The target is an S1 motif domain-containing protein from Lentzea.

Target sequence: MPVWFRRQPRYGPGVDEDQQRWERFSAHLELGQRFTGTVVLVPRPGAIGVFVDLGLPFGGFVDVLRLPREVERWPQVGTVTTFEVVWFDDRQQIRLKPLDPAYCA

Starting nanobody, numbered sequentially along the chain: QVQLQESGGGLVQPGGSLRLSCAASGTISSYRPMGWYRQAPGKERELVASIYNDDITEYAESVEGRFTISRDNVKNTLYLQMNSLKPEDTAMYYCRDYFTGSWGQGTQVTVSS

This is the structural model for those sequences.
Amino acid sequence: MPVWFRRQPRYGPGVDEDQQRWERFSAHLELGQRFTGTVVLVPRPGAIGVFVDLGLPFGGFVDVLRLPREVERWPQVGTVTTFEVVWFDDRQQIRLKPLDPAYCA
Amino acid sequence: QVQLQESGGGLVQPGGSLRLSCAASGTISSYRPMGWYRQAPGKERELVASIYNDDITEYAESVEGRFTISRDNVKNTLYLQMNSLKPEDTAMYYCRDYFTGSWGQGTQVTVSS
Repeated sequence: MPVWFRRQPRYGPGVDEDQQRWERFSAHLELGQRFTGTVVLVPRPGAIGVFVDLGLPFGGFVDVLRLPREVERWPQVGTVTTFEVVWFDDRQQIRLKPLDPAYCA
Repeated sequence: QVQLQESGGGLVQPGGSLRLSCAASGTISSYRPMGWYRQAPGKERELVASIYNDDITEYAESVEGRFTISRDNVKNTLYLQMNSLKPEDTAMYYCRDYFTGSWGQGTQVTVSS
């Protein structure tokens, strides 16, 4: 394999295509937009936040500051609920807050 | 679909070091939650280290201060630097993409004199 070329690169054009796909997708994403999603990971209840599958090639994240202080009120893995977009940038992640009062800060 | 391939395992003496790599076929951004797990024979698979948003990391108590998780978004690769290895670190090591739940095939680490 030539030094400057790799037949199956782990970076380069494939990474650039993912970023371009994100840029095209996020050009139509709006603050306040709503999604139904499934909580797929709660790394440390009471800290960090929760990760959400939105049925998109891009994941969602709810920061701990958008969740109740009472840990027992956090959505659990497998919870399906609605979320609102609060932020996004070039980092391929949609920042969310929950809309159901049961899960709001 | 993310496919994961671990490498870098091997036989090492106590006190030695190894660096594990996990190559991904899809994007591993700095925001994607990922981690390393290990499984010794006859035991359940256990969490070793996790990396989250903005390089927030967590470690099992048994490895904290000795192991370091990191990633290279350009190379789409997750790493586990293992220093001061002990016989109890002997296990098959797996990387995991938490978003999809995908696992790699594993790489064997054996710490023996």

All structures, and all verdicts on whether an edit helps binding, are computed rather than measured.

What happens when the binder takes P33A in CDR1 and F99W in CDR3? Pro33 rests against the target's Leu41 and Phe51, and Phe99 against its Asp53 and Gly59.

Result: The calculation disfavors the pair, so the starting design remains the running best. No reliable pose emerges, and the cost of removing a rigid proline cannot be separated from the effect of a larger ring.

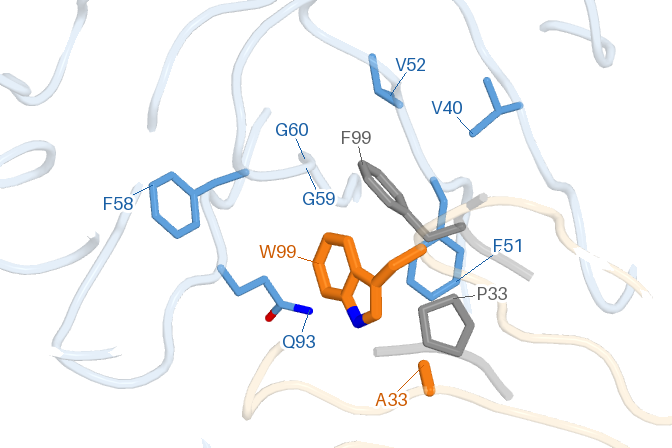
P33A and F99W near target Phe51 and Gly59, with old side chains gray, new ones orange and target residues blue. The close-ups each come from a single predicted structure, whose polar contacts are dashed; a bond that most other predictions lack is treated as absent in the text.

How do Y52W and D54Q fare in CDR2? Tyr52 lies on a hydrophobic patch of target Leu41, Pro43, Ile48 and Phe51, while Asp54 forms a salt bridge with target Arg91.

Result: This variant is disfavored and cannot be placed with confidence. Tryptophan may fit the patch poorly, or neutral glutamine may give up a useful charge pair.

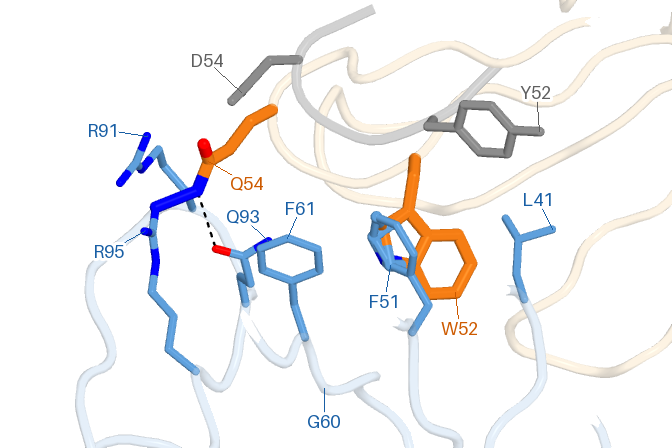
Y52W and D54Q with target Leu41, Phe51 and Arg91.

What about shortening two CDR2 side chains with N53G and E58D? Asn53 touches target Phe51 and Phe61 and hydrogen-bonds to Gln93. Glu58 lies against target Arg44 in a salt bridge.

Result: The calculation disfavors the combination. Its pose is uncertain, so contacts cannot show which edit is responsible.

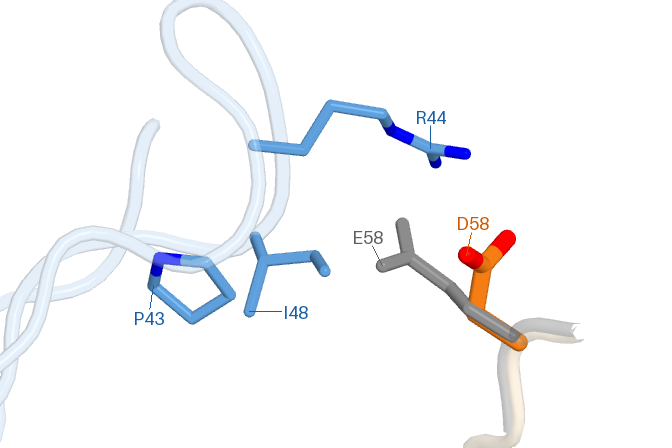
E58D near target Pro43, Arg44 and Ile48, with the variant laid onto the earlier pose.

What does N53G do alone? It removes the side chain that meets target Phe51, Phe61 and Gln93.

Result: It too is disfavored, again without a dependable pose. Glycine has no side-chain amide to offer and may loosen the loop, which could also account for the previous outcome.

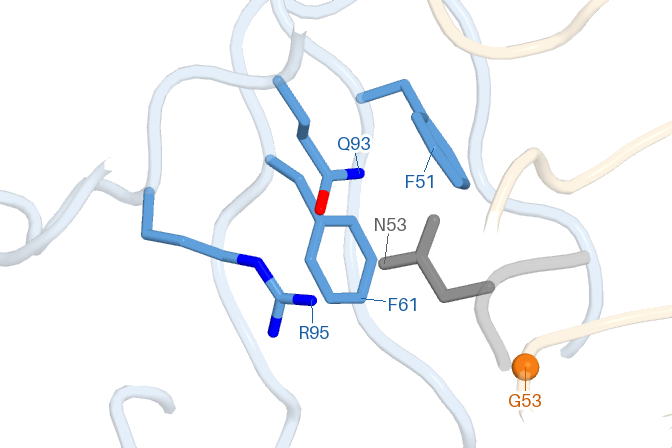
N53G with target Phe51, Phe61 and Gln93.

What follows from T27R in CDR1? Thr27 touches Asp18 on a target helix.

Result: The calculation is about indifferent, and the edit is not kept. Arg27 contacts target Pro57 but also comes close to the like charge of target Arg21, so any gain in packing may be offset by repulsion.

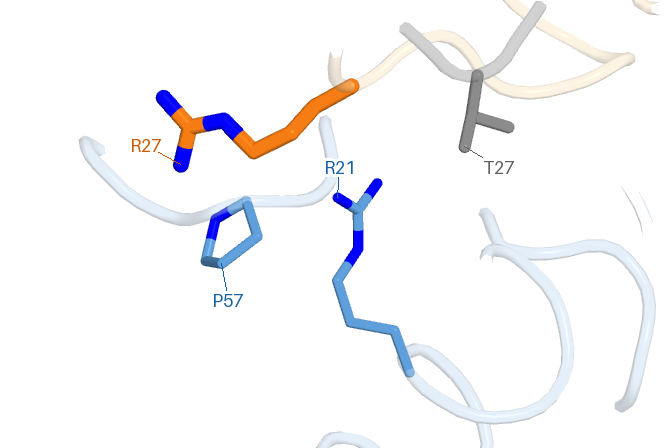
T27R near target Arg21 and Pro57, with the old binder laid onto the new pose.

How does E58D fare alongside G101S? Glu58 pairs with target Arg44, while Gly101 in CDR3 has no lasting contact with the target.

Result: The pair is favored, and both edits enter the running best. Asp58 keeps the packing and salt bridge with Arg44, and Ser101 finds no steady partner. The shorter acid may hold the charge pair in a better geometry, but the contacts do not explain the gain, and neither edit is tested alone.

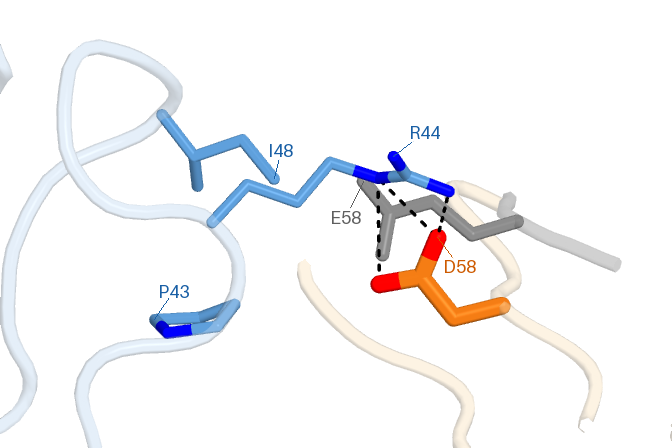
E58D with target Pro43, Arg44 and Ile48.

What is the effect of R32P in CDR1? Arg32 only grazes target Pro57.

Result: The edit is strongly disfavored, and no trustworthy pose is found. Proline restricts the backbone and removes its amide hydrogen, so beside the binder's Pro33 it may distort the loop. Arginine itself may also matter more than its slight contact suggests.

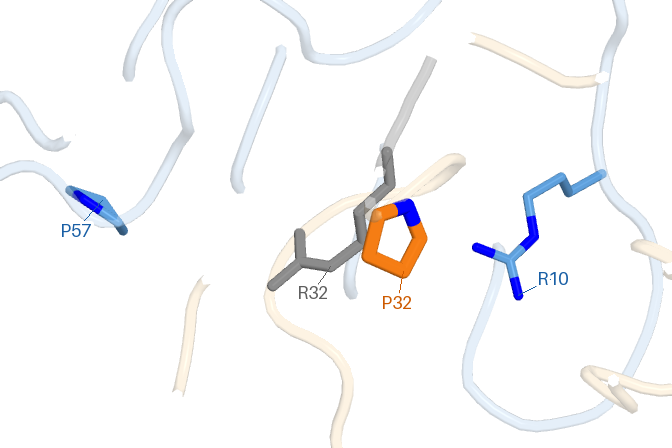
R32P near target Arg10 and Pro57.

What if R32I is combined with Y98F in CDR3? Arg32 brushes target Pro57, and Tyr98 leans on Leu41 in a target strand.

Result: The calculation disfavors this variant. The binder adopts a different pose, in which Ile32 has no steady contact and Phe98 touches target Val40 and Leu41. Since both replacements of Arg32 appear in disfavored variants, arginine may help to shape or orient CDR1.

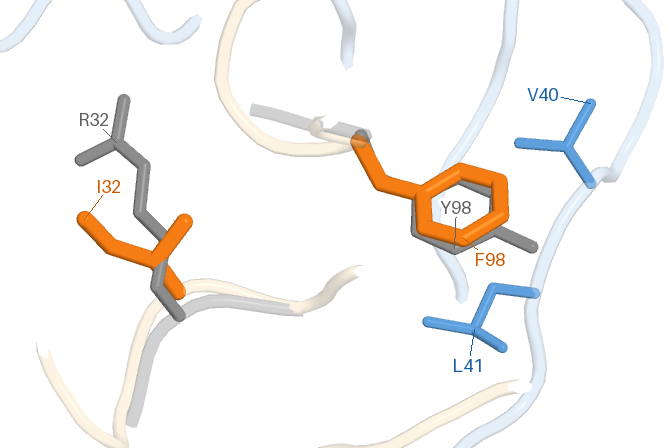
R32I and Y98F with target Val40 and Leu41, the old binder laid onto the new pose.

How does the binder respond to Y52N with Y98I? In the running best, Tyr52 covers target Leu41, Pro43 and Phe51, and Tyr98 also meets Leu41.

Result: The pair is heavily disfavored and leaves the pose unresolved. Losing two aromatic rings probably removes much of the hydrophobic packing, though the share of each is unknown.

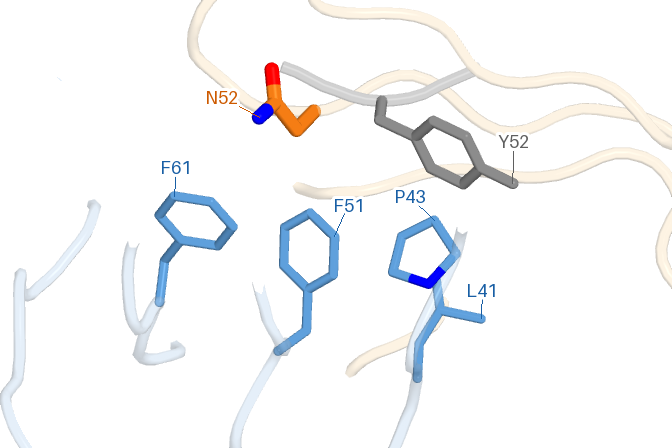
Y52N with target Leu41, Pro43 and Phe51.

What comes of D58F together with T100D? Asp58 holds the salt bridge to target Arg44, and Thr100 in CDR3 has no regular target partner.

Result: These edits are disfavored. Phe58 lies against target Pro43 and Arg44 but cannot form a salt bridge, and Asp100 makes no steady contact. As the pose shifts, binder Ser29 and Tyr31 reach target Gln92, while Tyr31 leaves target Gln93 and binder Pro33 leaves target Leu41. Packing may be a poor substitute for the charge pair, although the new acid at 100 could contribute.

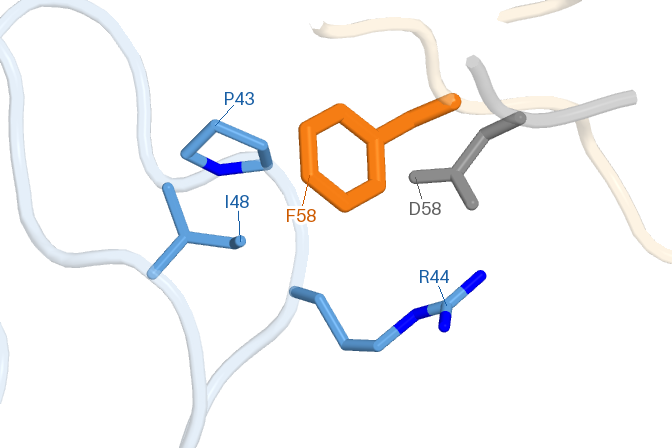
D58F with target Pro43, Arg44 and Ile48.

What does Y31G do in CDR1? Tyr31 lies against target Arg91 and Gln93, with a hydrogen bond to the first and a backbone hydrogen bond to the second.

Result: The calculation strongly disfavors it and gives no reliable placement. The ring probably braces CDR1 against this target loop, and glycine would remove that support while adding flexibility.

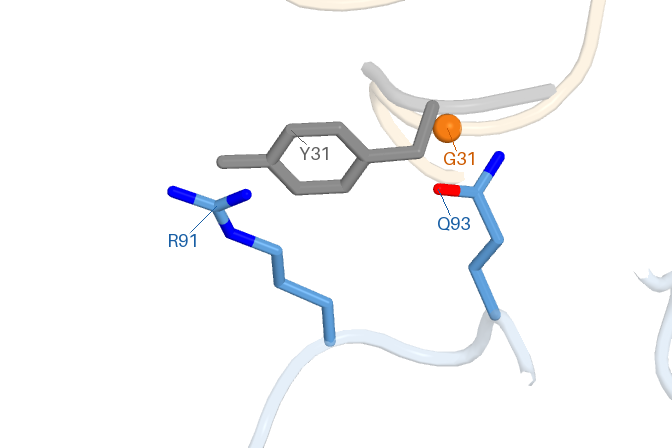
Y31G near target Arg91 and Gln93, with the variant laid onto the earlier pose.

How does Y98F fare by itself? Tyr98 touches target Leu41, and the edit removes only its hydroxyl.

Result: It is strongly favored and joins the running best. Phe98 contacts both Val40 and Leu41 of the target. The pose shifts, so that binder Tyr52 gains target Ile48, while Tyr52 and Pro33 both lose Leu41. A ring without a polar tip likely settles more easily on these aliphatic side chains. In hindsight, R32I is the likely burden in the earlier pairing with Y98F.

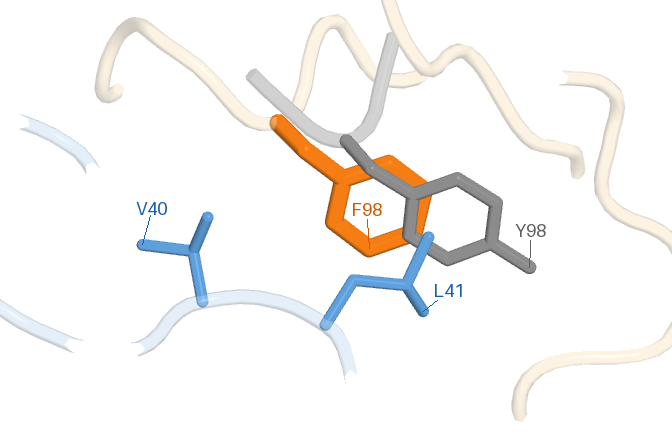
Y98F with target Val40 and Leu41.

What happens with F99W and T100G in CDR3? Phe99 now sits against target Phe51, Val52 and Gly59, and Thr100 still lacks a steady contact.

Result: The calculation favors the pair, and both edits are carried forward. Trp99 hydrogen-bonds to the backbone of target Val52 and spreads over Phe58, Gly59, Gly60 and Gln93. Gly100 has no lasting contact, but binder Arg32 gains a hydrogen bond to the backbone of target Pro57. The indole plausibly suits this site because it offers a broad face to the glycines and an NH donor that phenylalanine lacks. F99W was disfavored alongside P33A, so its companion edit or the surrounding sequence seems to matter.

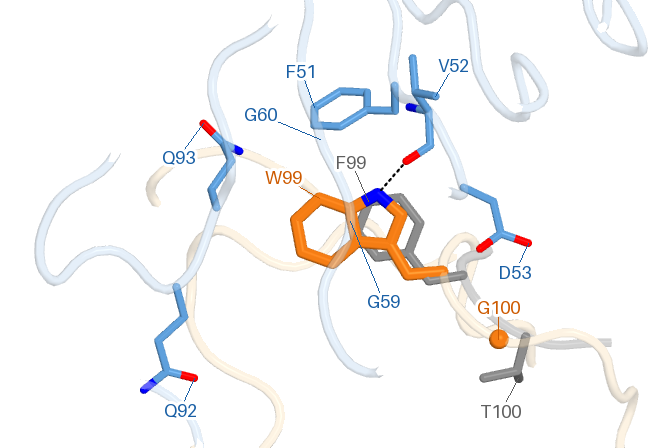
F99W and T100G with target Val52, Gly59, Gly60 and Gln93.

What about Y31L combined with Y52N? Tyr31 rests on target Arg91 and makes a backbone hydrogen bond with Gln93. Tyr52 covers target Pro43, Ile48 and Phe51.

Result: The variant is disfavored by a wide margin. Leu31 touches target Gln92 instead, and Asn52 retains only Phe51. Binder Asn53 also loses target Phe51 and Gln93, and binder Thr27 loses target Asp18, suggesting that one or both tyrosines help keep neighboring residues in place.

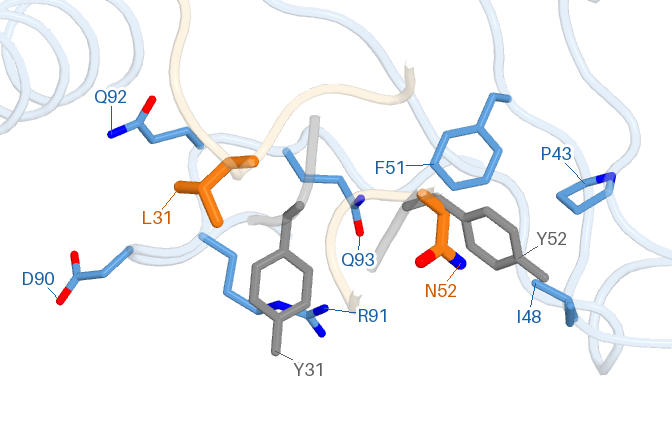
Y31L and Y52N with target Pro43, Ile48, Phe51, Arg91 and Gln92.

How does Y52L compare with the running best? It puts an aliphatic side chain where Tyr52 meets target Pro43, Ile48 and Phe51.

Result: Leucine is disfavored. It reaches the same three residues, but binder Asp58 no longer packs against target Arg44. Hydrophobicity alone seems insufficient here, and the flat ring may fill the patch and position CDR2 better.

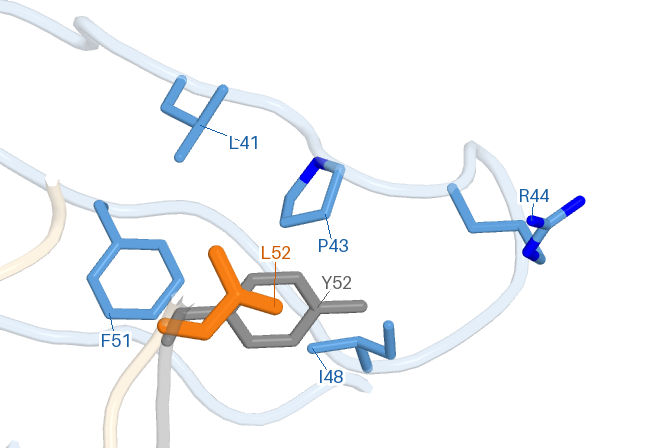
Y52L with target Pro43, Arg44, Ile48 and Phe51.

What follows from Y31K with W99F? Tyr31 engages target Arg91 and Gln93, while Trp99 bonds to the target's Val52 backbone and covers Phe58 through Gly60 and Gln93.

Result: The calculation disfavors these edits. Lys31 touches target Arg91 and Gln92 without the bond to Gln93. Phe99 touches target Phe51, Gly59 and Gly60 without the bond to Val52. Binder Asp54 gains a salt bridge to target Arg91 and binder Asp58 reaches target Pro43, but the lost hydrogen bonds, or a lysine beside an arginine, probably outweigh these gains.

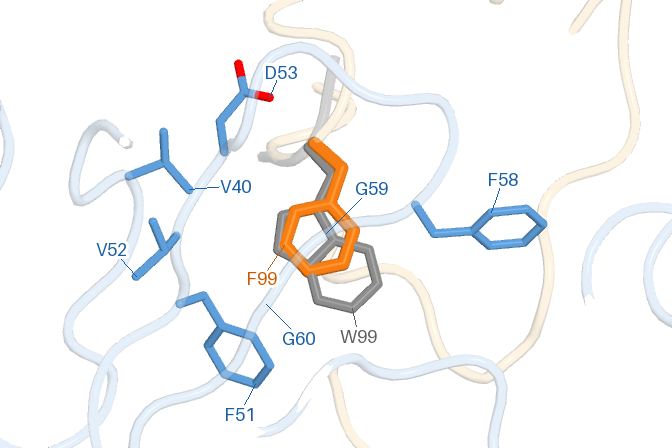
W99F with target Phe51, Val52, Gly59 and Gly60.

What do Y31E and F98V do together? Tyr31 meets target Arg91 and Gln93, and Phe98 sits on target Val40 and Leu41.

Result: They are strongly disfavored. Glu31 scarcely reaches Arg91 or Gln93, despite a charge that could pair with arginine, while Val98 keeps both partners. Binder Pro33 and Ile56 gain target Leu41 and Ile48, respectively, but binder Thr27 loses target Asp18, Arg32 its bond to Pro57, and Asn53 its contact with Phe51. The smaller side chains may seat the binder less well, though neither edit is isolated.

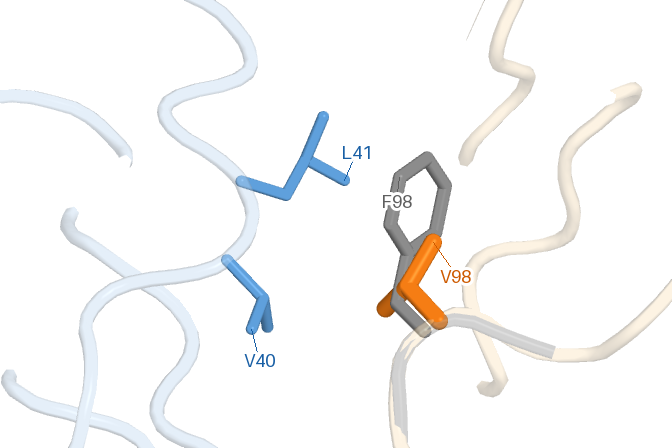
F98V with target Val40 and Leu41.

The best design overall carries E58D, Y98F, F99W, T100G and G101S. The calculation strongly favors it over the start and predicts its interface with confidence.

Final sequence: QVQLQESGGGLVQPGGSLRLSCAASGTISSYRPMGWYRQAPGKERELVASIYNDDITDYAESVEGRFTISRDNVKNTLYLQMNSLKPEDTAMYYCRDFWGSSWGQGTQVTVSS

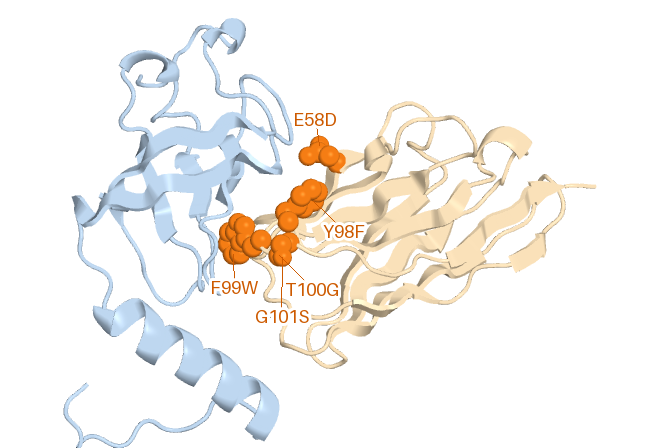
The whole final complex, with the target pale blue, the binder pale orange and side chains that differ from the start as orange spheres.

The predictions favor a binder built around four aromatic residues. Phenylalanine at 98, against target Val40 and Leu41, is the clearest single gain. Tryptophan at 99, favored together with glycine at 100, covers the target's Phe58 to Gly60 stretch and bonds to the Val52 backbone. Tyrosine at 52 suits the target's Pro43, Ile48 and Phe51 better than leucine does, and tyrosine at 31 engages its Arg91 and Gln93.

Around that core, the favored binder keeps an acid at 58 for target Arg44, asparagine at 53 for target Phe51 and Gln93, arginine at 32 for the target's Pro57 backbone, and proline at 33 against target Phe51. Position 27 tolerates arginine without predicted benefit. The calculations argue against glycine at 31 or 53 and proline at 32, and every variant that replaces Tyr31, Arg32 or Tyr52, removes the ring at 98 or drops the charge at 58 is disfavored, although many of those edits come in pairs.